Mutating a minibinder against an antibiotic biosynthesis monooxygenase

The binder covers a surface made of a helical stretch, neighbouring strands and adjoining loops, where nonpolar side chains lie among glutamates. This surface belongs to an antibiotic biosynthesis monooxygenase from Pseudomonadota, and the binder is a helical protein of 86 residues.

Target sequence: MIYEIALLPVHKEYVERFSCAFAEVALLLSRAKGYGGHLLARGVETPELFNLIVRWESLEDHTPGFEASEDHLTFMTGLQKYFSEEPRVYHIEGEGESFDTDDDMSSAVRTGNASASRGLWR

Starting binder: SKVLKEEDKEELREILRELKEVRRRQGQKSMSHAFLISLLEHILAGRDEKVPIAIEVLEMRRDMPISPELRERVMRLMEKLERRMQ

This is the structural model for those sequences.
């Protein structure tokens, strides 16, 4: 599994709006080939630095796949004005979620185990 | 008239080659750099309406990690194409 890590510095005056702005274009990301979920998270130490984490089936699905698409152009056009500095992206490779693994195992034993119904990345 | 003439296509291909080489060497990659590359590829394929967007990106993202000379080449070409769109 590939995870895209996007570091998104946002103008201070837009920090409270950025999640809504992202939501307006999120479908363009979530319908991409190979998309496996995302998390948009506001920085704790630096509230104007957002992190967007996206699961991709492969690196190629993100770059060049999504990056070459019309949807990517529309996505970036919708978000550009919010960035206070150049956004940066890198990728990491690893196993899936490790915070709540009961979702995969609970199909056979999910009676009474509510924690099995939720992945952290949703 | 046609916006993108053959000599402009060749210039744009050279620009794209250089932009891609610069991006290839980045550890943490510039997202606006990827956006610009994709805009220019769509323009090369005939999507003239992307020209004003490319100009806006170049103006807005002065901190994009490309040389001032390369940035100016791209800006000059985009402005030339924009004038033809009028």
């Amino acid at each position: 599994m590939i995870y895209e890590i996007a570091l998104l510095p946002v103008h201070k005056e837009y920090v409270e709006r950025f999640s809504c702005a992202f939501a307006e274009v999120a479908l363009l990301l979530s319908r991409a080939k190979g998309y496996g979920g995302h998390l948009l998270a506001r920085g704790v130490e630096t509230p104007e630095l957002f992190n967007l984490i996206v699961r991709w089936e492969s690196l190629e699905d993100h770059t060049p796949g999504f990056e070459a698409s019309e949807d990517h152009l529309t996505f970036m056009t919708g978000l550009q004005k919010y960035f206070s500095e150049e956004p940066r992206v890198y990728h990491i490779e690893g196993e899936g979620e490790s915070f709540d693994t009961d979702d995969d195992m609970s199909s056979a034993v999910r009676t009474g185990n509510a924690s099995a119904s939720r992945g952290l990345w949703r | 008239s046609k916006v993108l003439k053959e000599e402009d296509k060749e210039e744009l291909r050279e620009i794209l080659r250089e932009l891609k080489e610069v991006r290839r060497r980045q550890g943490q990659k510039s997202m606006s750099h990827a956006f610009l590359i994709s805009l220019l590829e769509h323009i090369l394929a005939g999507r003239d309406e992307k020209v004003p967007i490319a100009i806006e990106v170049l103006e807005m993202r002065r901190d994009m990690p490309i040389s001032p000379e390369l940035r100016e080449r791209v800006m000059r070409l985009m402005e030339k194409l924009e004038r033809r769109m009028q």

All structures and binding outcomes here are predictions, with no laboratory measurement behind them. Each mutant is made from the template, meaning the best design so far, which at first is the starting binder. Residues belong to the binder unless marked as the target's.

1. True or false: with R23K+K29L+H33L, the binder no longer binds as well as the template. True, it is predicted to bind far less well. K23 keeps the salt bridge to target E67, L29 keeps the backbone hydrogen bond to target V89, and position 33 stays marginal. Elsewhere, S32 loses its hydrogen bond to target Q80 and F35 leaves target T77, but the contacts single out no culprit.

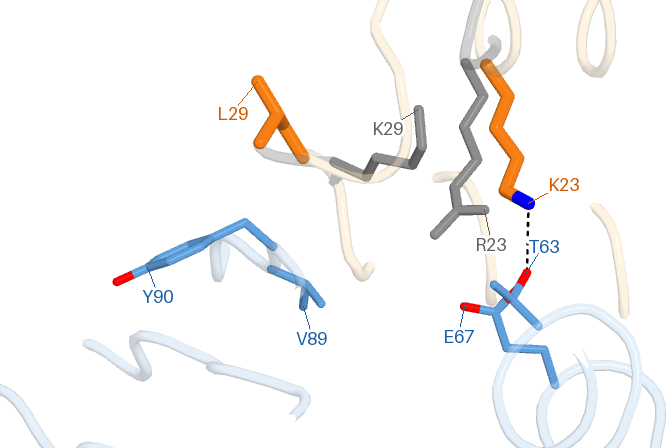
K29L and R23K near target T63, E67, V89 and Y90, with old side chains gray, new ones orange and target residues blue. Only one of the repeated predictions is pictured each time, with dashes for its possible hydrogen bonds; the text counts only contacts that most of the models share.

2. How does R23F+S32A+A34K look for binding? Poor; predicted binding deteriorates sharply. Phenylalanine cannot replace the salt bridge from R23 to target E67, and alanine lacks the hydroxyl through which S32 bonds to target Q80 and E86. K34 only grazes target E67. The binder also shifts, breaking the backbone bond between K29 and target V89.

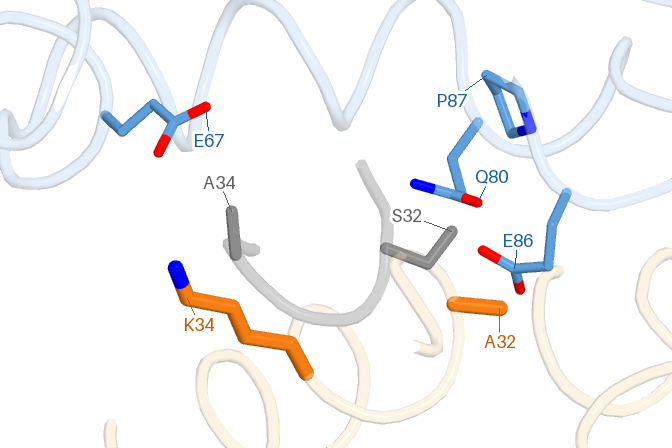
S32A and A34K with target E67, Q80, E86 and P87.

3. Should H33G+L39Q+E41D be considered a gain-of-binding mutant? No, it shows a large computed loss. All three mutations lie in helix 2, where L39 rests against target L73 and the polar Q39 hardly reaches it. Positions 33 and 41 make little or no target contact, but glycine and aspartate may weaken the helix.

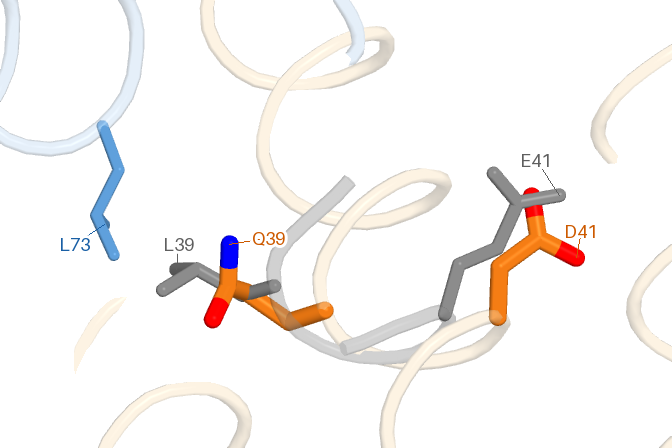
L39Q and E41D with target L73.

4. Would M31E be preferred over the template for engaging the target? No, the template is predicted to bind far better. M31, at the start of helix 2, nestles among target L8, M76, P87, R88 and V89. Glutamate keeps the backbone hydrogen bonds but loses target L8, M76 and R88, and brings its charge near target E4 and E67. Lost nonpolar contact and repulsion probably both contribute.

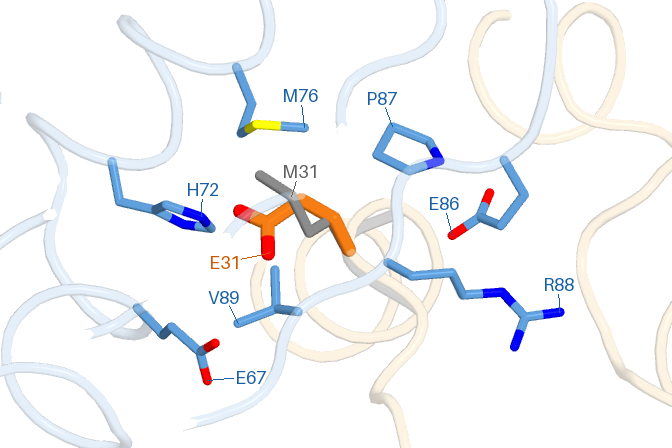
M31E among target E67, H72, M76 and E86 to V89.

5. Does M31Q+K50R+R61Y strengthen binding? No, modelled binding gets much weaker. Of the methionine's partners, Q31 retains only target V89. R50 lacks the lysine's salt bridge to target E70, Y61 gives up the arginine's bonds to the backbone of target Q80 and F83, and the binder shifts. Even an uncharged polar residue may suit position 31 poorly, though it is not isolated here.

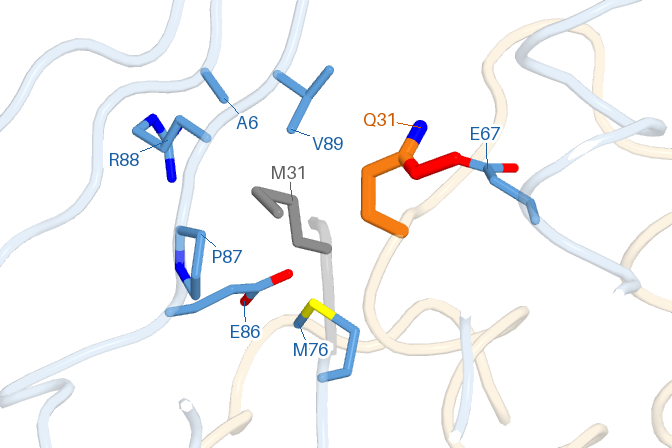
M31Q among target A6, E67, M76 and E86 to V89.

6. Imagine a binder that differs from the template only by S30T+I53P+D63L. How would its affinity compare? Its expected affinity is far lower. In the template, loop residues S30 and D63 hydrogen-bond to target E86, while I53 skims target T77. The mutant cannot be placed reliably on the target, so its contacts are unknown. Proline may disrupt helix 3, and leucine lacks the aspartate's hydrogen-bonding group.

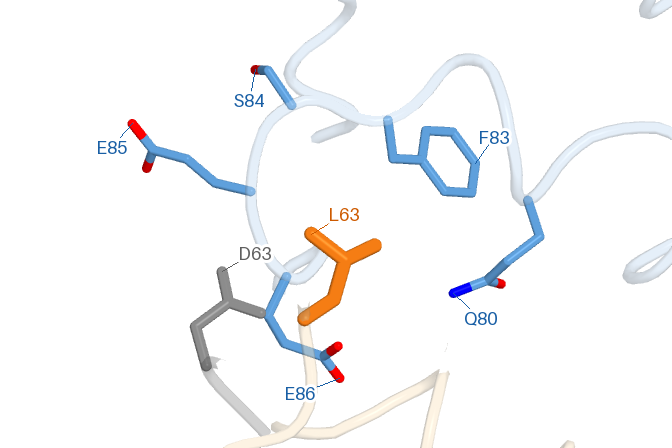
D63L with target Q80 and F83 to E86.

7. True or false: S32T+R47L+I53T leaves the binder less able to bind than the template. True, predicted binding falls. T32 preserves the serine's hydrogen bonds to target Q80 and E86, but L47 forfeits a salt bridge to target E70 and T53 loses a faint contact with target T77. R61 also stops bonding to target Q80. The lost polar contacts are a plausible cause.

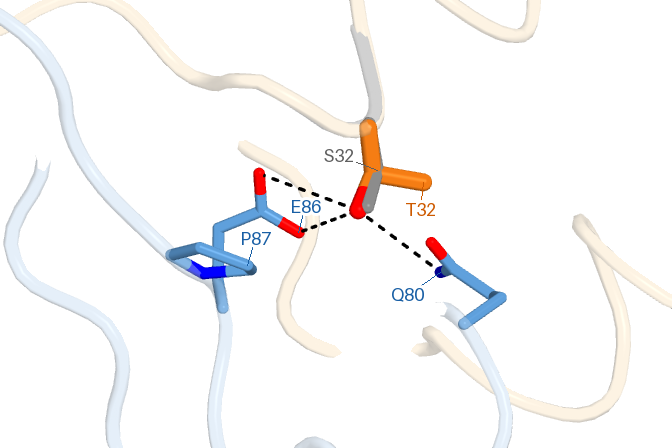
S32T beside target Q80, E86 and P87.

8. How does binding look with R23K+H42N+D63Q? Poor, with a steep predicted decline. K23 still pairs with target E67, but N42 loses the histidine's contact with target L73. Q63 removes a negative charge near target E86, yet also loses the hydrogen bond to that residue's backbone. Any relief from repulsion appears too small to offset the losses.

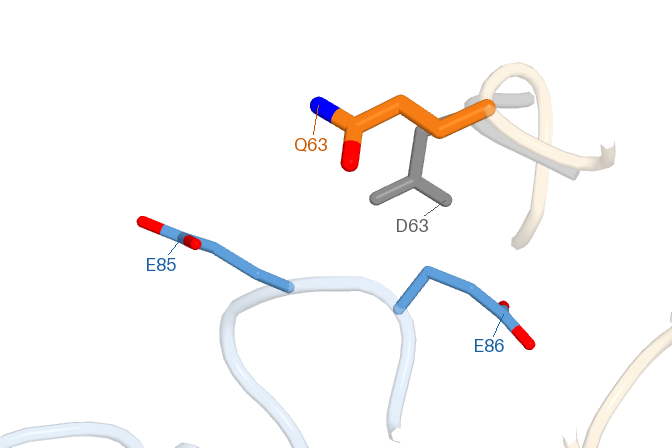
D63Q beside target E85 and E86.

9. Does K29Y+F35M+K50Y count as a gain-of-binding mutant? No, it is computed to lose binding. Y29 keeps its backbone bond and adds contact with target V89 and H91. Y50 swaps the salt bridge to target E70 for a hydrogen bond and stays against target L73. M35 lacks the phenylalanine's contact with that leucine, and H42 leaves it too, so thinner coverage there may explain the loss.

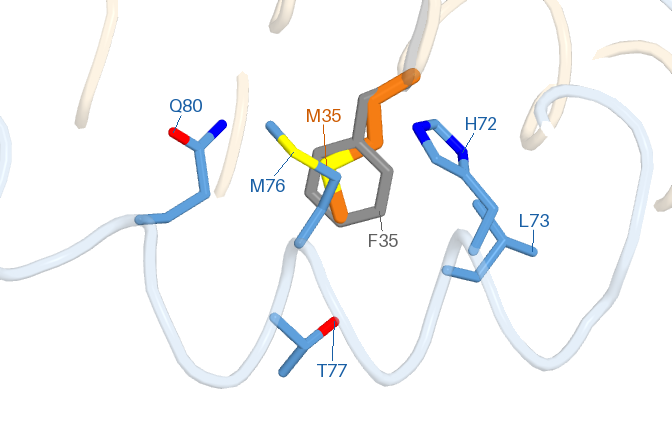
F35M with target H72, L73, M76, T77 and Q80.

10. Would S38N+H42W+D63R be a better choice than the template for engaging the target? No, the prediction strongly favors the template. N38 still bonds to the backbone of target E67, while W42 leaves target L73 for target A68 and S69. R63 exchanges its hold on target E86 for a salt bridge to target E85. The new contacts apparently do not make up for those they replace.

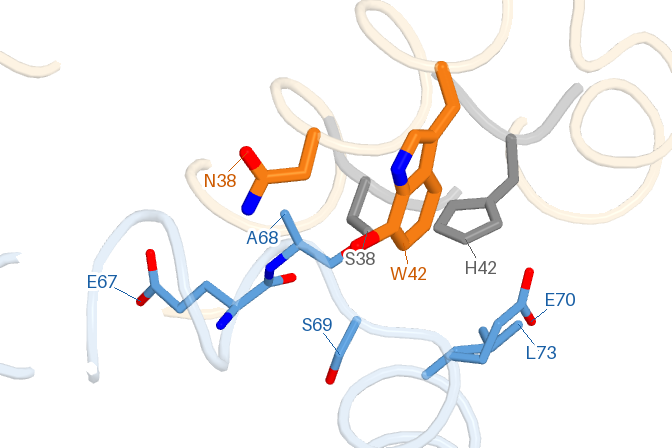
H42W and S38N with target E67 to E70 and L73.

11. Does H42F strengthen binding to the target? Yes, predicted binding is stronger. In helix 2, histidine leans only on target L73, whereas phenylalanine keeps that contact and extends across target S69 and E70. A nonpolar ring of this size seems to fit the patch without abandoning the leucine, as asparagine and tryptophan do in their mutants. H42F joins the template.

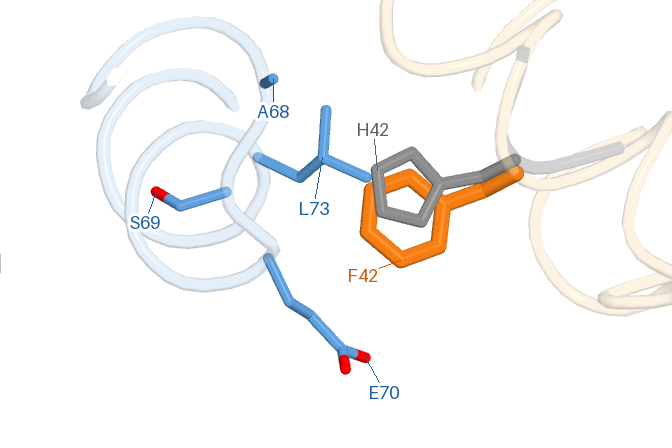
H42F with target A68, S69, E70 and L73.

12. Suppose the template changes only by E41S. How would affinity compare? Computed affinity is roughly unchanged. Although position 41 adjoins F42, neither glutamate nor serine makes lasting contact with the target, which fits the neutral result. The template keeps E41.

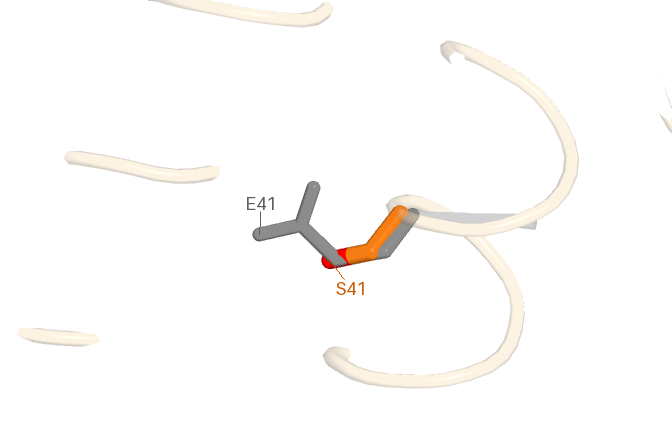
E41S, with no target residue close enough to draw.

13. True or false: with R23K+F35Y+R61F, binding falls short of the template's. True, and by a wide predicted margin. This time K23 loses the salt bridge to target E67. Y35 moves from target M76, T77 and Q80 toward target E67 and H72, bonding to the backbone of target L73, perhaps to satisfy its added hydroxyl. F61 touches target M76 and Q80 but lacks the arginine's hydrogen bonds.

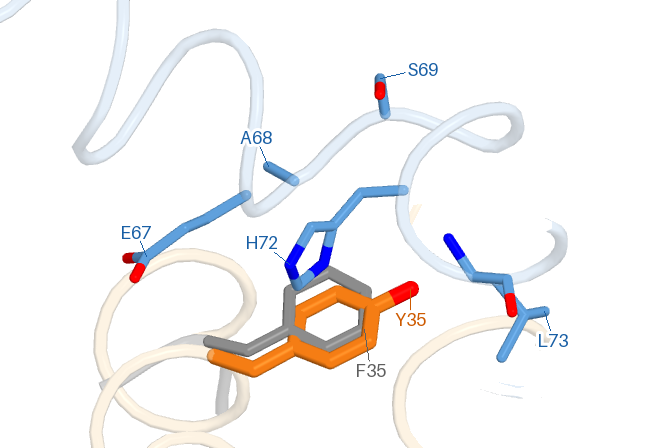
F35Y, with the old binder laid onto the new pose, near target E67 to S69, H72 and L73.

14. How does K50R look for binding? Poor; modelled binding deteriorates greatly. From helix 3, arginine makes the same salt bridge to target E70 and the same contact with target L73 as lysine. F35 loses touch with target T77, but the contacts do not explain so large a drop from such a conservative mutation.

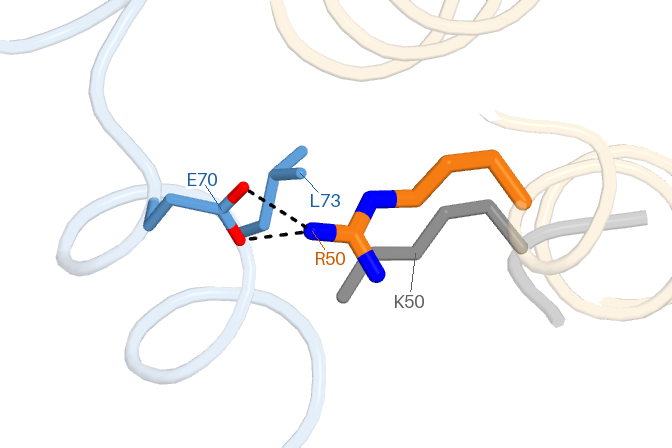
K50R beside target E70 and L73.

15. Should L39Q+F42H+I53E be called a gain-of-binding mutant? No, it is expected to lose binding heavily. Returning to H42 gives up contact with target S69 and E70, undoing the earlier gain, and Q39 again hardly reaches target L73. E53 remains at the fringe, near target T77. Reduced nonpolar cover around the target's leucine is a likely contributor.

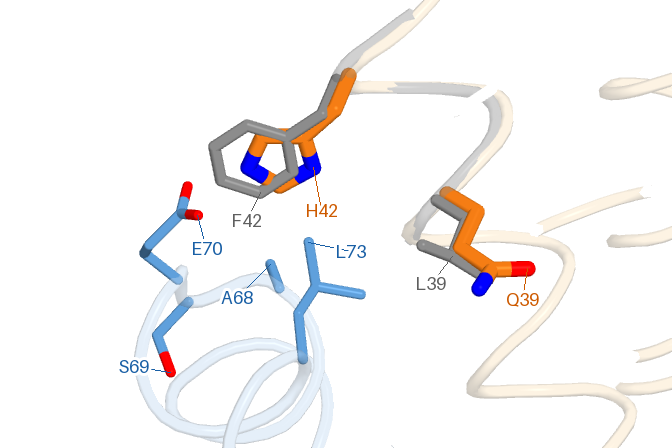
F42H and L39Q with target A68, S69, E70 and L73.

16. Would R23A+G27Y+K50L be preferred over the template? No, the template binds far better in the prediction. A23 loses the salt bridge to target E67, and L50 loses the one to target E70 while still touching target L73. Y27, in a loop, merely brushes target Y90. The missing charge pairs may be responsible, although replacing a loop glycine could also strain the backbone.

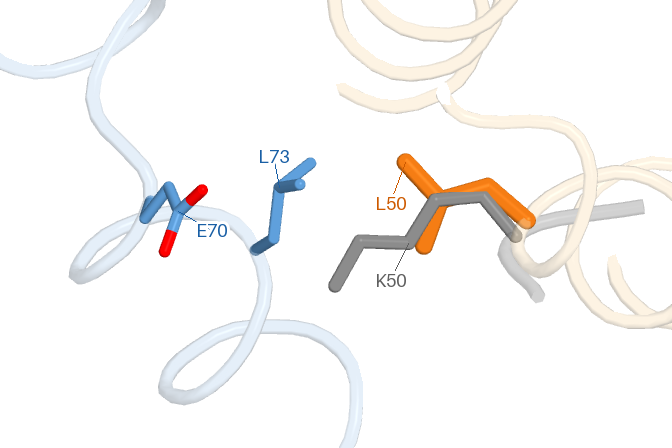
K50L beside target E70 and L73.

17. Does K50Y+I55V+E69A strengthen binding? Yes, it strengthens computed binding. Y50 replaces the salt bridge with a hydrogen bond to target E70 and lays its ring against both that residue and target L73. Positions 55 and 69, in helices 3 and 4, have no persistent target contact before or after. Tyrosine is the visible change at the interface, but it also occurs in the losing mutant 9 and cannot take sole credit. All three mutations enter the template.

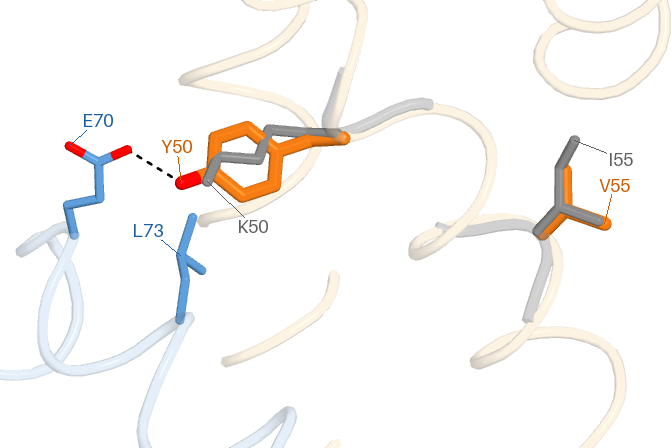
K50Y and I55V with target E70 and L73.

18. Picture the template with only Q28P+H33L+E82R added. How would its affinity compare? Predicted affinity is higher. P28 keeps the glutamine's contact with target Y90 and makes a backbone hydrogen bond to target R88, possibly by steadying the loop. Position 33 still only skims target E86, and position 82 stays off the interface, while P65 gains contact with target E86. No mutation is isolated, and H33L also appears in the losing mutant 1. All three are carried forward.

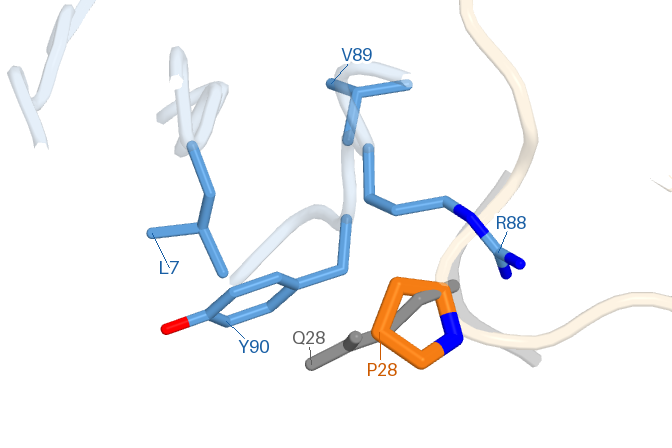
Q28P with target L7, R88, V89 and Y90.

Mutant 18 is the best design overall. It carries Q28P+H33L+H42F+K50Y+I55V+E69A+E82R, has a confidently modelled interface, and is predicted to bind far better than the starting binder.

Final binder: SKVLKEEDKEELREILRELKEVRRRQGPKSMSLAFLISLLEFILAGRDEYVPIAVEVLEMRRDMPISPALRERVMRLMEKLRRRMQ

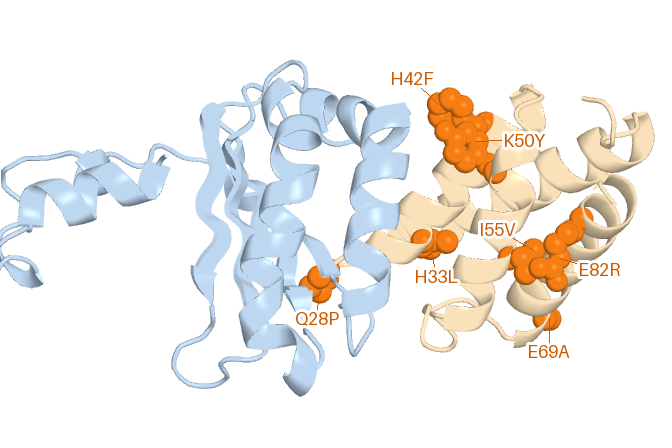
The final complex, with the target pale blue, the binder pale orange and side chains that differ from the start as orange spheres.

What does this target want from a binder? The predictions favor a nonpolar face on helix 2: methionine at 31 reaching target L8, M76 and V89, phenylalanine at 35 spanning target L73 to Q80, and leucine at 39 with phenylalanine at 42 covering target L73. Single mutations support the choices at 31 and 42, while those at 35 and 39 rest on combinations.

Around that face, the favored designs offer polar partners to the target's glutamates: R23 for target E67, R47 and Y50 for target E70, and the hydroxyls of S30 and S32 for target E86. Loop residues P28, K29, R61 and D63 add hydrogen bonds along target F83 to V89. The predictions disfavor a negative charge at 31 and arginine at 50. With less certainty, they also argue against glutamine at 31 or 39, replacing F35, putting glycine or proline into the contacting helices, and removing polar contacts without supplying replacements.